# Designing a minibinder against a Desulfoluna dehydratase

This site on 3-hydroxyacyl-[acyl-carrier-protein] dehydratase from Desulfoluna poses a mixed chemical problem. A strand edge offers backbone hydrogen bonds among charged side chains, while the neighbouring helix and loops expose aliphatic and aromatic surface. A binder has to satisfy polar and nonpolar groups that lie close together. All structures and binding effects here are inferred by computation, not observed in experiments.

Target sequence: MTATLSGVFCFDGADPLYEGHFPGNPVVPGSLVVEAFYKRLQEAGHAPIEAKNFRFRSFVPPGSYPYTVRCENGRAACRLFHGETPAVTGEMVLP

Starting binder, 65 residues: GLRLRAIREPNYVEIFFDGKVVFRMDLSEDGYYITIRHPLEGRDLEEVLEEARREFDEFFARRFQ

A model of the two together, with the target as the first chain:
């Protein structure tokens, strides 16, 4: 069975975590993007056990980013968009 | 002992939890990559992600002054 989740992730630029990372150039650490997808899949009733090959084509500044997750055959293909091009792609392994 | 350990190399970082690789970040020509492998839940996941954030900052610090 194939299911697609979609929505918008918001990485709030006012979050204190950005105060030391990096003055004048706030950047979302890649692990926080992976965490956002993990939590979204938990909300949908999944329990991901691995995040594989999350590719960051560019640094992600704080902001709002459309995403999709395509769930198929025990895997979830994750995409985060900057405009029409995926800035981040990766895969979650579902039990 | 320490539950989390990091190995830092010019092109990658690995984090070990109890002797097993649970997080890896690699540079490549077309961006960077993250893999997280562990039955992750609760405090163990939070601990790994917190360390991964610190390693991200250290790994990329010279790029962002």
């Amino acid at each position: 069975m194939t299911a697609t989740l979609s929505g918008v992730f918001c990485f709030d630029g006012a979050d204190p975590l950005y105060e030391g990372h990096f003055p004048g150039n706030p950047v979302v650490p890649g692990s926080l993007v992976v965490e956002a997808f993990y939590k979204r899949l938990q909300e949908a009733g999944h329990a991901p056990i691995e995040a594989k090959n999350f590719r960051f084509r560019s640094f992600v500044p704080p902001g709002s980013y459309p995403y999709t997750v395509r769930c198929e055959n025990g895997r979830a293909a994750c995409r985060l968009f900057h405009g029409e091009t995926p800035a981040v792609t990766g895969e979650m392994v579902l039990p | 002992g320490l539950r989390l350990r990091a190995i830092r190399e010019p092109n990658y970082v690995e984090i070990f939890f109890d002797g097993k690789v649970v997080f890896r970040m690699d540079l490549s020509e077309d961006g960077y990559y993250i893999t997280i492998r562990h039955p992750l839940e609760g405090r163990d996941l939070e601990e790994v992600l917190e360390e991964a954030r610190r390693e991200f900052d250290e790994f990329f610090a010279r790029r962002f002054q």

The starting binder pairs its fourth strand with the target's strand from Ala51 to Phe56. Its helix lies across the target's Tyr38, Glu35 and loop residues including His21, Phe22 and Phe59. Each mutant is built from the running best, initially this design, and compared with it.

## H38L and E58R

If the binder takes on H38L and E58R, its engagement with the target will likely be enhanced. Binder His38, in the loop after the pairing strand, only grazes target Ile49. Leucine lies against the target's Tyr38, Pro48, Ile49 and Glu50 and forms a backbone hydrogen bond with Ile49. Helix position 58 makes no lasting contact as either residue. A better nonpolar fit at 38 is the plausible cause, though neither substitution is tested alone. Both enter the running best.

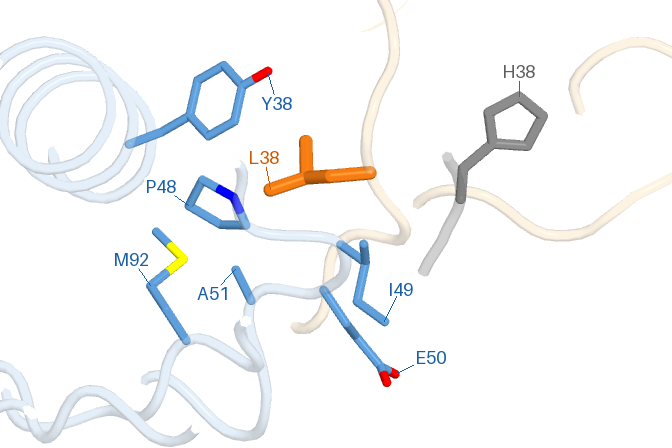
H38L beside target Tyr38, Pro48 to Ala51 and Met92, with the old side chain gray, the new one orange and target residues blue. The close-ups each come from a single predicted structure, whose polar contacts are dashed; the text counts only contacts that most of the models share.

## G31Y

Introduced into the binder, G31Y gives a predicted affinity that is severely compromised. Binder Gly31, just before the pairing strand, brushes target Phe56, whereas tyrosine reaches target Arg55 and Arg57. These added contacts do not explain the loss. The loop may need a backbone conformation that glycine adopts more easily, and Gly31 stays.

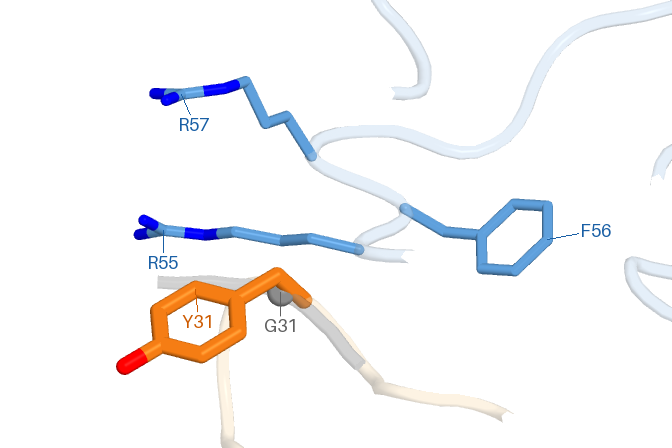
G31Y with target Arg55, Phe56 and Arg57.

## T35K

In the event of T35K, affinity for the target will probably fall sharply. Binder Thr35, in the pairing strand, hydrogen-bonds to the backbone of target Asn53. Lysine trades this for a salt bridge with target Glu50 and contact with Lys52, and binder Ile34 loses its backbone bond to Asn53. An exposed salt bridge seems a poor replacement for a short polar group that secures the strand edge. Threonine is retained.

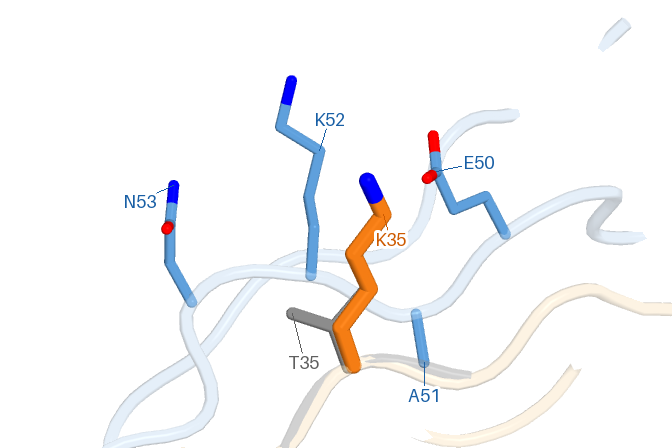
T35K with target Glu50, Ala51, Lys52 and Asn53.

## Y33W

With Y33W, the binder's engagement with the target will likely be impaired. Tyrosine and tryptophan at this strand position both rest against target Asn53 and Arg55, and binder Leu49 gains contact with target Ser31. The larger ring finds no new partner, but the contacts offer no clear reason for a penalty. The substitution is dropped.

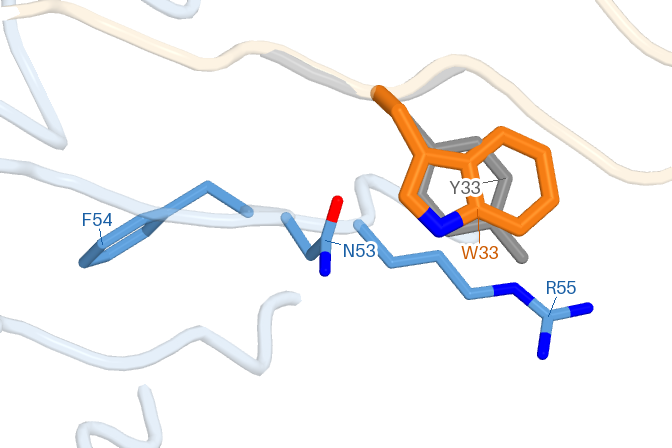
Y33W with target Asn53, Phe54 and Arg55.

## Y32F

Y32F gives a computed affinity that is essentially conserved. Binder Tyr32, in the pairing strand, contacts target Phe56 and Phe59 and hydrogen-bonds to the backbone of target Gly30. Phenylalanine loses Gly30 but keeps both aromatic partners and the backbone pairing with Phe56, while binder Asp30 gains a backbone hydrogen bond to target Arg55. The hydroxyl appears dispensable here, but without a gain the running best keeps tyrosine.

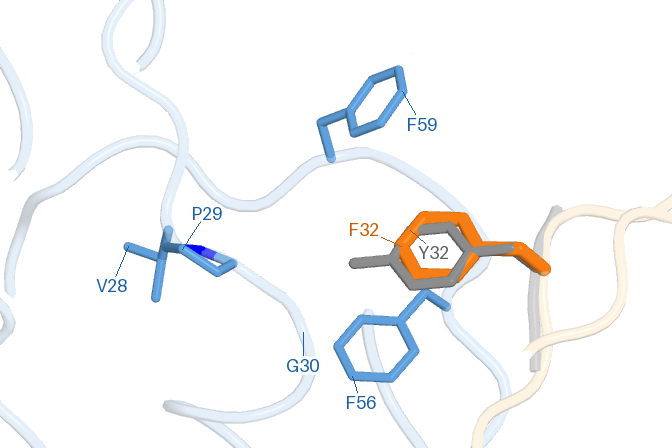
Y32F with target Val28, Pro29, Gly30, Phe56 and Phe59.

## P39D

In the event of P39D, affinity for the target will probably increase greatly. Binder Pro39, in the loop after the strand, makes only glancing contact with target Pro48 and Ile49. Aspartate sits against Ile49 and forms a backbone hydrogen bond with it. Binder Leu38 now also reaches target Ala51 and Met92, and binder Ile36 reaches target Ser31.

Proline lacks an amide hydrogen and restricts the backbone, so removing it probably lets the pairing extend and the neighbours settle. No salt bridge appears, and the benefit may owe little to aspartate's charge. P39D joins the running best.

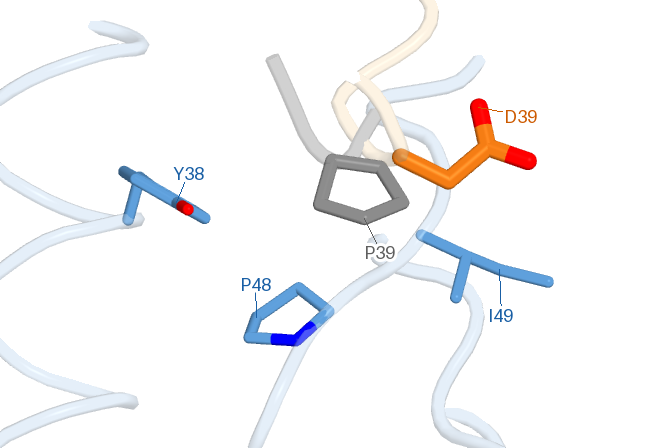
P39D with target Tyr38, Pro48 and Ile49.

## Y32F and F56W

If the binder takes on Y32F and F56W, its engagement will likely be weakened. Binder Phe56, on the helix, fits among the target's Phe22, Val27, Pro29 and Phe59. Tryptophan keeps the last two and gains Gly30, but loses Phe22 and Val27. Binder Phe32 again gives up the bond to target Gly30. Since Y32F alone is neutral in an earlier background, a poorly fitting tryptophan is the likelier cause. Neither is kept.

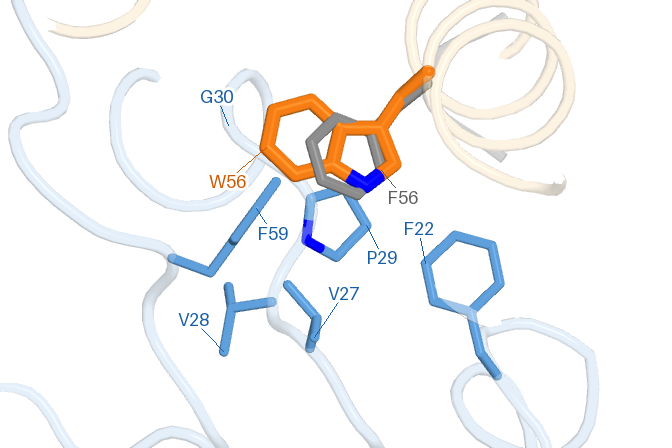
F56W with target Phe22, Val27 to Gly30 and Phe59.

## P10E

Introduced into the binder, P10E leaves the predicted affinity much as it was. Neither proline nor glutamate at this loop position holds a contact with the target, so the new charge has no evident partner. The running best is unchanged.

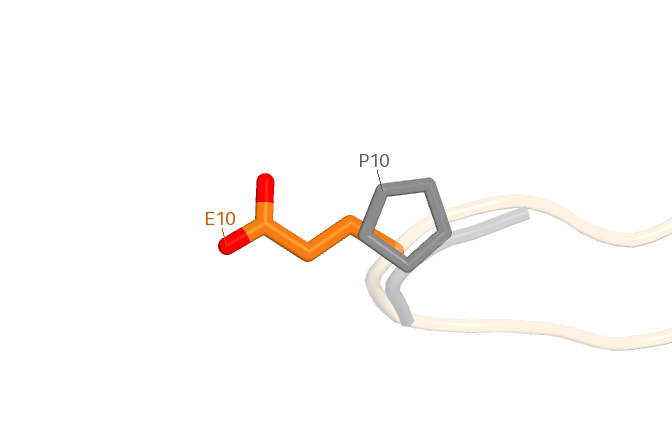
P10E, with no target residue near enough to be drawn.

## Y33F and R37Q

In the event of Y33F and R37Q, affinity will probably stay put. Both lie in the binder's pairing strand. Phenylalanine keeps tyrosine's contact with target Arg55, and glutamine keeps arginine's contact with target Glu50 while adding a hydrogen bond to it. Unless the effects cancel, neither the hydroxyl nor the positive charge is essential. The pair is not adopted.

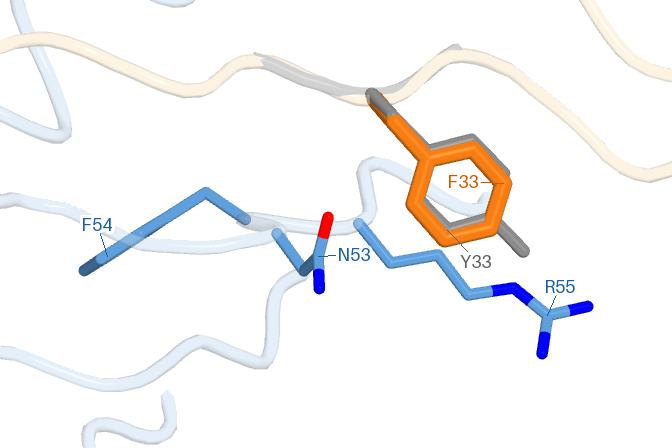
Y33F with target Asn53, Phe54 and Arg55.

## L49A

If the binder takes on L49A, its engagement with the target will likely be impaired. Binder Leu49 extends from the helix to target Glu35. Alanine falls short and only skims target Ser31, presumably leaving a gap between the helices. Leucine stays.

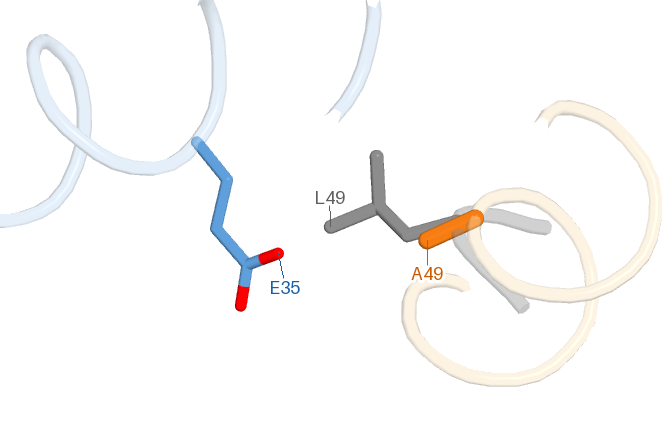
L49A with target Glu35.

## Y32I and L38Q

Introduced together, Y32I and L38Q give a predicted affinity that is badly compromised. The pair removes the binder's aromatic ring beside target Phe56 and Phe59 and puts a polar amide in place of the leucine beside target Tyr38, Ile49 and Met92. The mutant cannot be placed reliably on the target, so its contacts are unknown. Disturbing both ends of the strand may be too much, but the blame cannot be divided. Both are discarded.

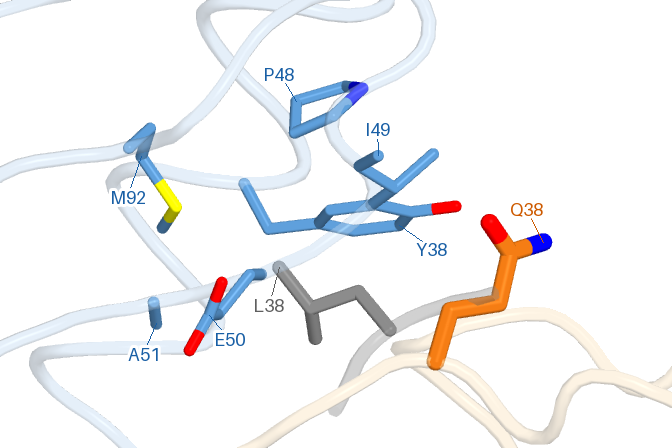
L38Q with target Tyr38, Pro48 to Ala51 and Met92.

## E41R

With E41R, affinity for the target will probably hold steady. This binder loop position has no persistent target contact before or after, which may be why reversing its charge matters little. Glutamate remains.

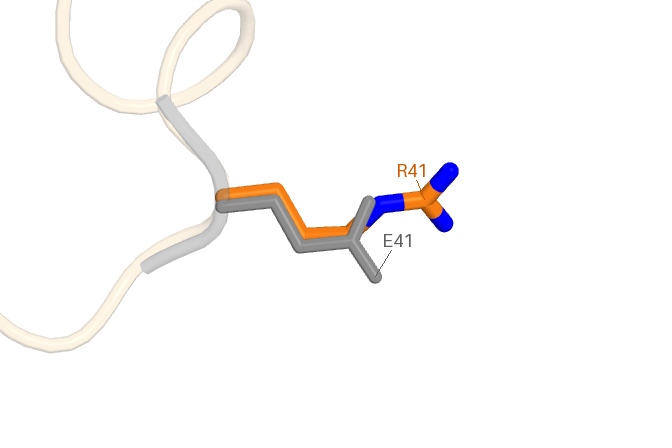
E41R, with no target residue within drawing range.

## T35N and I36M

If the binder takes on T35N and I36M, its engagement will likely be preserved. In the pairing strand, asparagine keeps threonine's hydrogen bond to the target's Asn53 backbone and its contact with Lys52, but loses Glu50. Methionine keeps isoleucine's contact with target Val34 and backbone bond with Ala51, but loses Ser31. Binder Arg53 gains target Leu32, and binder Ile34 loses its backbone bond to target Asn53. Both positions seem to retain their main roles, and neither substitution is carried forward.

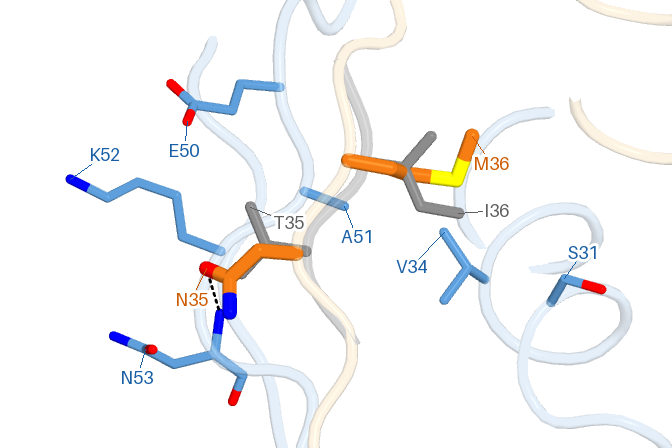
T35N and I36M with target Ser31, Val34 and Glu50 to Asn53.

## T35N

Introduced alone, T35N gives a modelled affinity that is conserved. Asparagine still bonds to the target's Asn53 backbone, though it leaves Glu50 and Lys52, and binder Ile36 loses target Ser31. Binder Ile34 loses its backbone bond to Asn53, just as with T35K. This suggests that the lysine mutant suffers more from losing position 35's own hydrogen bond than from losing its neighbour's. Threonine stays.

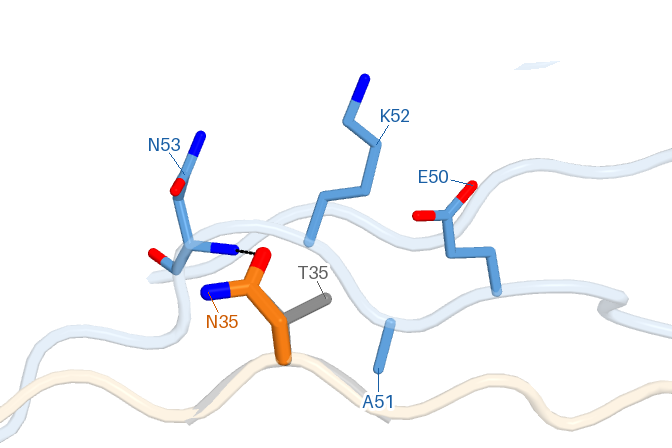
T35N with target Glu50, Ala51, Lys52 and Asn53.

## L49F

In the event of L49F, affinity will probably change little. Phenylalanine on the binder helix meets target Glu35 as leucine does, while binder Ile36 loses contact with target Ser31. Taken with L49A, this implies that the position needs enough bulk to reach the target but gains nothing from more. The running best keeps leucine.

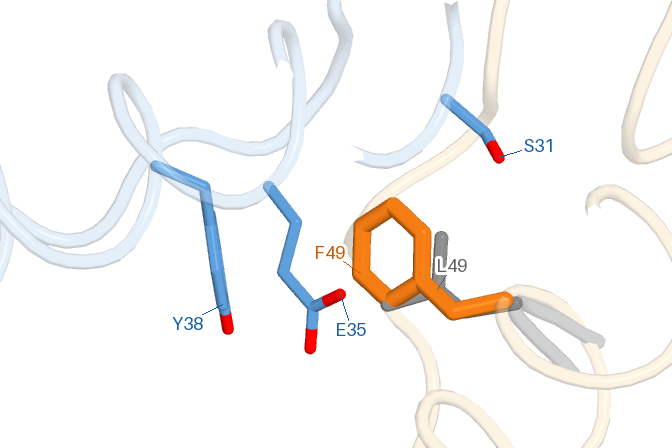
L49F with target Ser31, Glu35 and Tyr38.

## Y32H and L45R

If the binder takes on Y32H and L45R, its engagement will likely be greatly impaired. Histidine loses the binder tyrosine's hold on target Gly30, Phe56 and Phe59, and only brushes Phe56 and Arg57. On the helix, arginine keeps leucine's contact with target Tyr38 and adds a hydrogen bond.

The binder also shifts. Its Ile34 leaves target Gly30 and pairs with Phe56 instead of Asn53 and Phe54, while its Tyr33 reaches target Arg57 and its Thr35 lies against Asn53. The strand appears to slip out of register, perhaps for want of a nonpolar ring at 32, although L45R may contribute. Both are rejected.

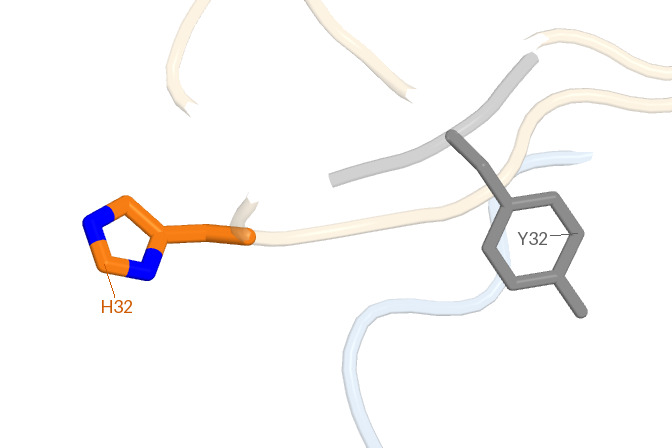
Y32H with the old binder superimposed on the new pose, and no target residue close enough to be drawn.

## D57A

Introduced into the binder, D57A gives a predicted affinity that is improved. Binder Asp57, on the helix, touches and hydrogen-bonds to target His21. Alanine keeps the contact without that bond, and a backbone hydrogen bond appears between binder Arg53 and His21. Alanine favors helices and avoids the cost of partly burying a carboxylate, either of which could help the helix settle against this loop. D57A enters the running best.

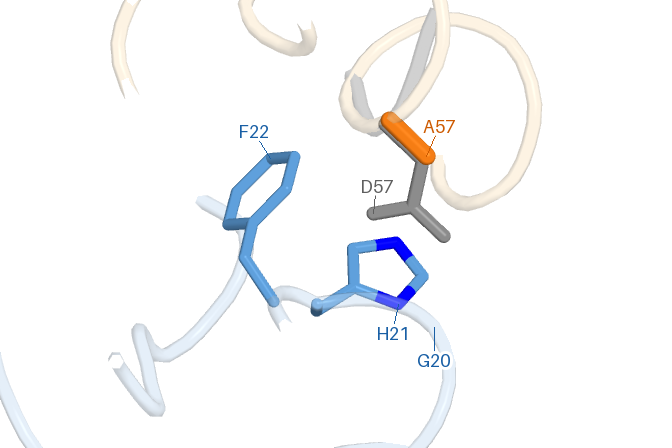
D57A with target Gly20, His21 and Phe22.

## F23W and A57N

In the event of F23W and A57N, affinity for the target will probably decrease. Binder Phe23, in the third strand, is only marginally near target Ser31, whereas tryptophan hydrogen-bonds to it. Asparagine restores position 57's hydrogen bond to target His21. However, binder Arg53 loses its backbone bond to His21, and binder Phe60 loses target Phe22. As with aspartate, a polar side chain at 57 may hinder the helix's fit, but tryptophan could share the blame. Neither is kept.

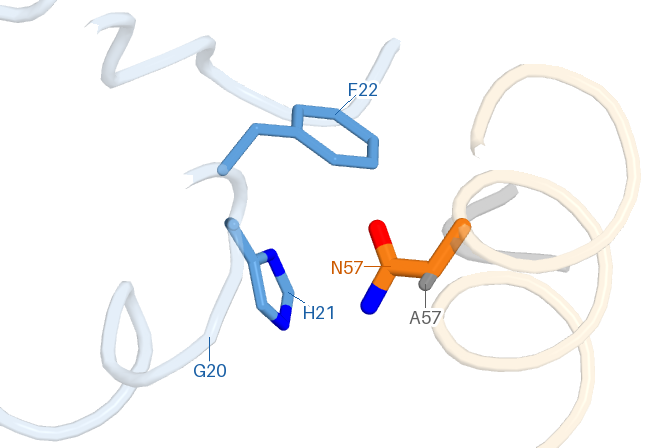
A57N with target Gly20, His21 and Phe22.

## What this target wants

The best design overall carries H38L, P39D, D57A and E58R. It is predicted to bind far better than the starting design, with a confidently modelled interface.

Final sequence: GLRLRAIREPNYVEIFFDGKVVFRMDLSEDGYYITIRLDLEGRDLEEVLEEARREFARFFARRFQ

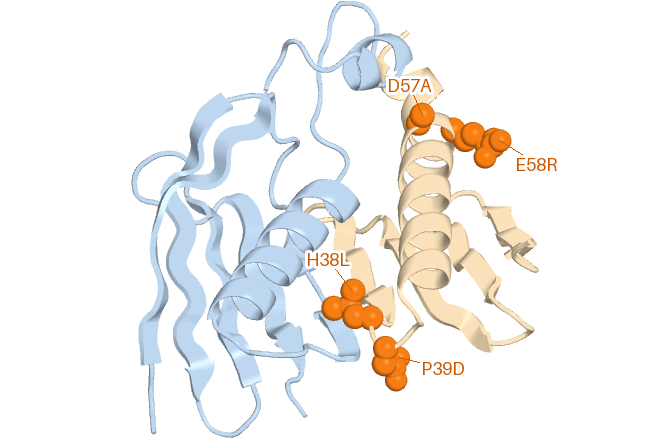
The whole final complex, with the target pale blue, the binder pale orange and side chains that differ from the start as orange spheres.

The predictions favor a binder strand paired in register along the target from Phe56 to Ile49. Ahead of it, they favor glycine at binder position 31, followed by tyrosine or phenylalanine at 32 against target Phe56 and Phe59. Position 33 accepts the same rings beside target Arg55. Binder Ile34 and Ile36 supply backbone pairing and nonpolar contact, and position 35 suits threonine or asparagine, which bond to the target's Asn53 backbone. At the far end, the favored arrangement is leucine at 38, near target Tyr38 and Met92, and a residue at 39, here aspartate, whose backbone can pair with Ile49.

On the binder helix, the models favor leucine or phenylalanine at 49, phenylalanine at 56 and alanine at 57 facing target His21. Binder Phe60 and Phe64 also cover the target's aromatic loops, though neither is varied.

The predictions argue against tyrosine at binder position 31, lysine at 35, proline at 39, alanine at 49, aspartate at 57 and tryptophan at 33 and probably 56. Mutants with isoleucine or histidine at 32 fare very badly, although each carries a second substitution. Charge changes at 10 and 41 bring no computed benefit, and new side-chain hydrogen bonds or salt bridges are no reliable gain. Backbone pairing and well-fitted nonpolar contact are what the predictions reward.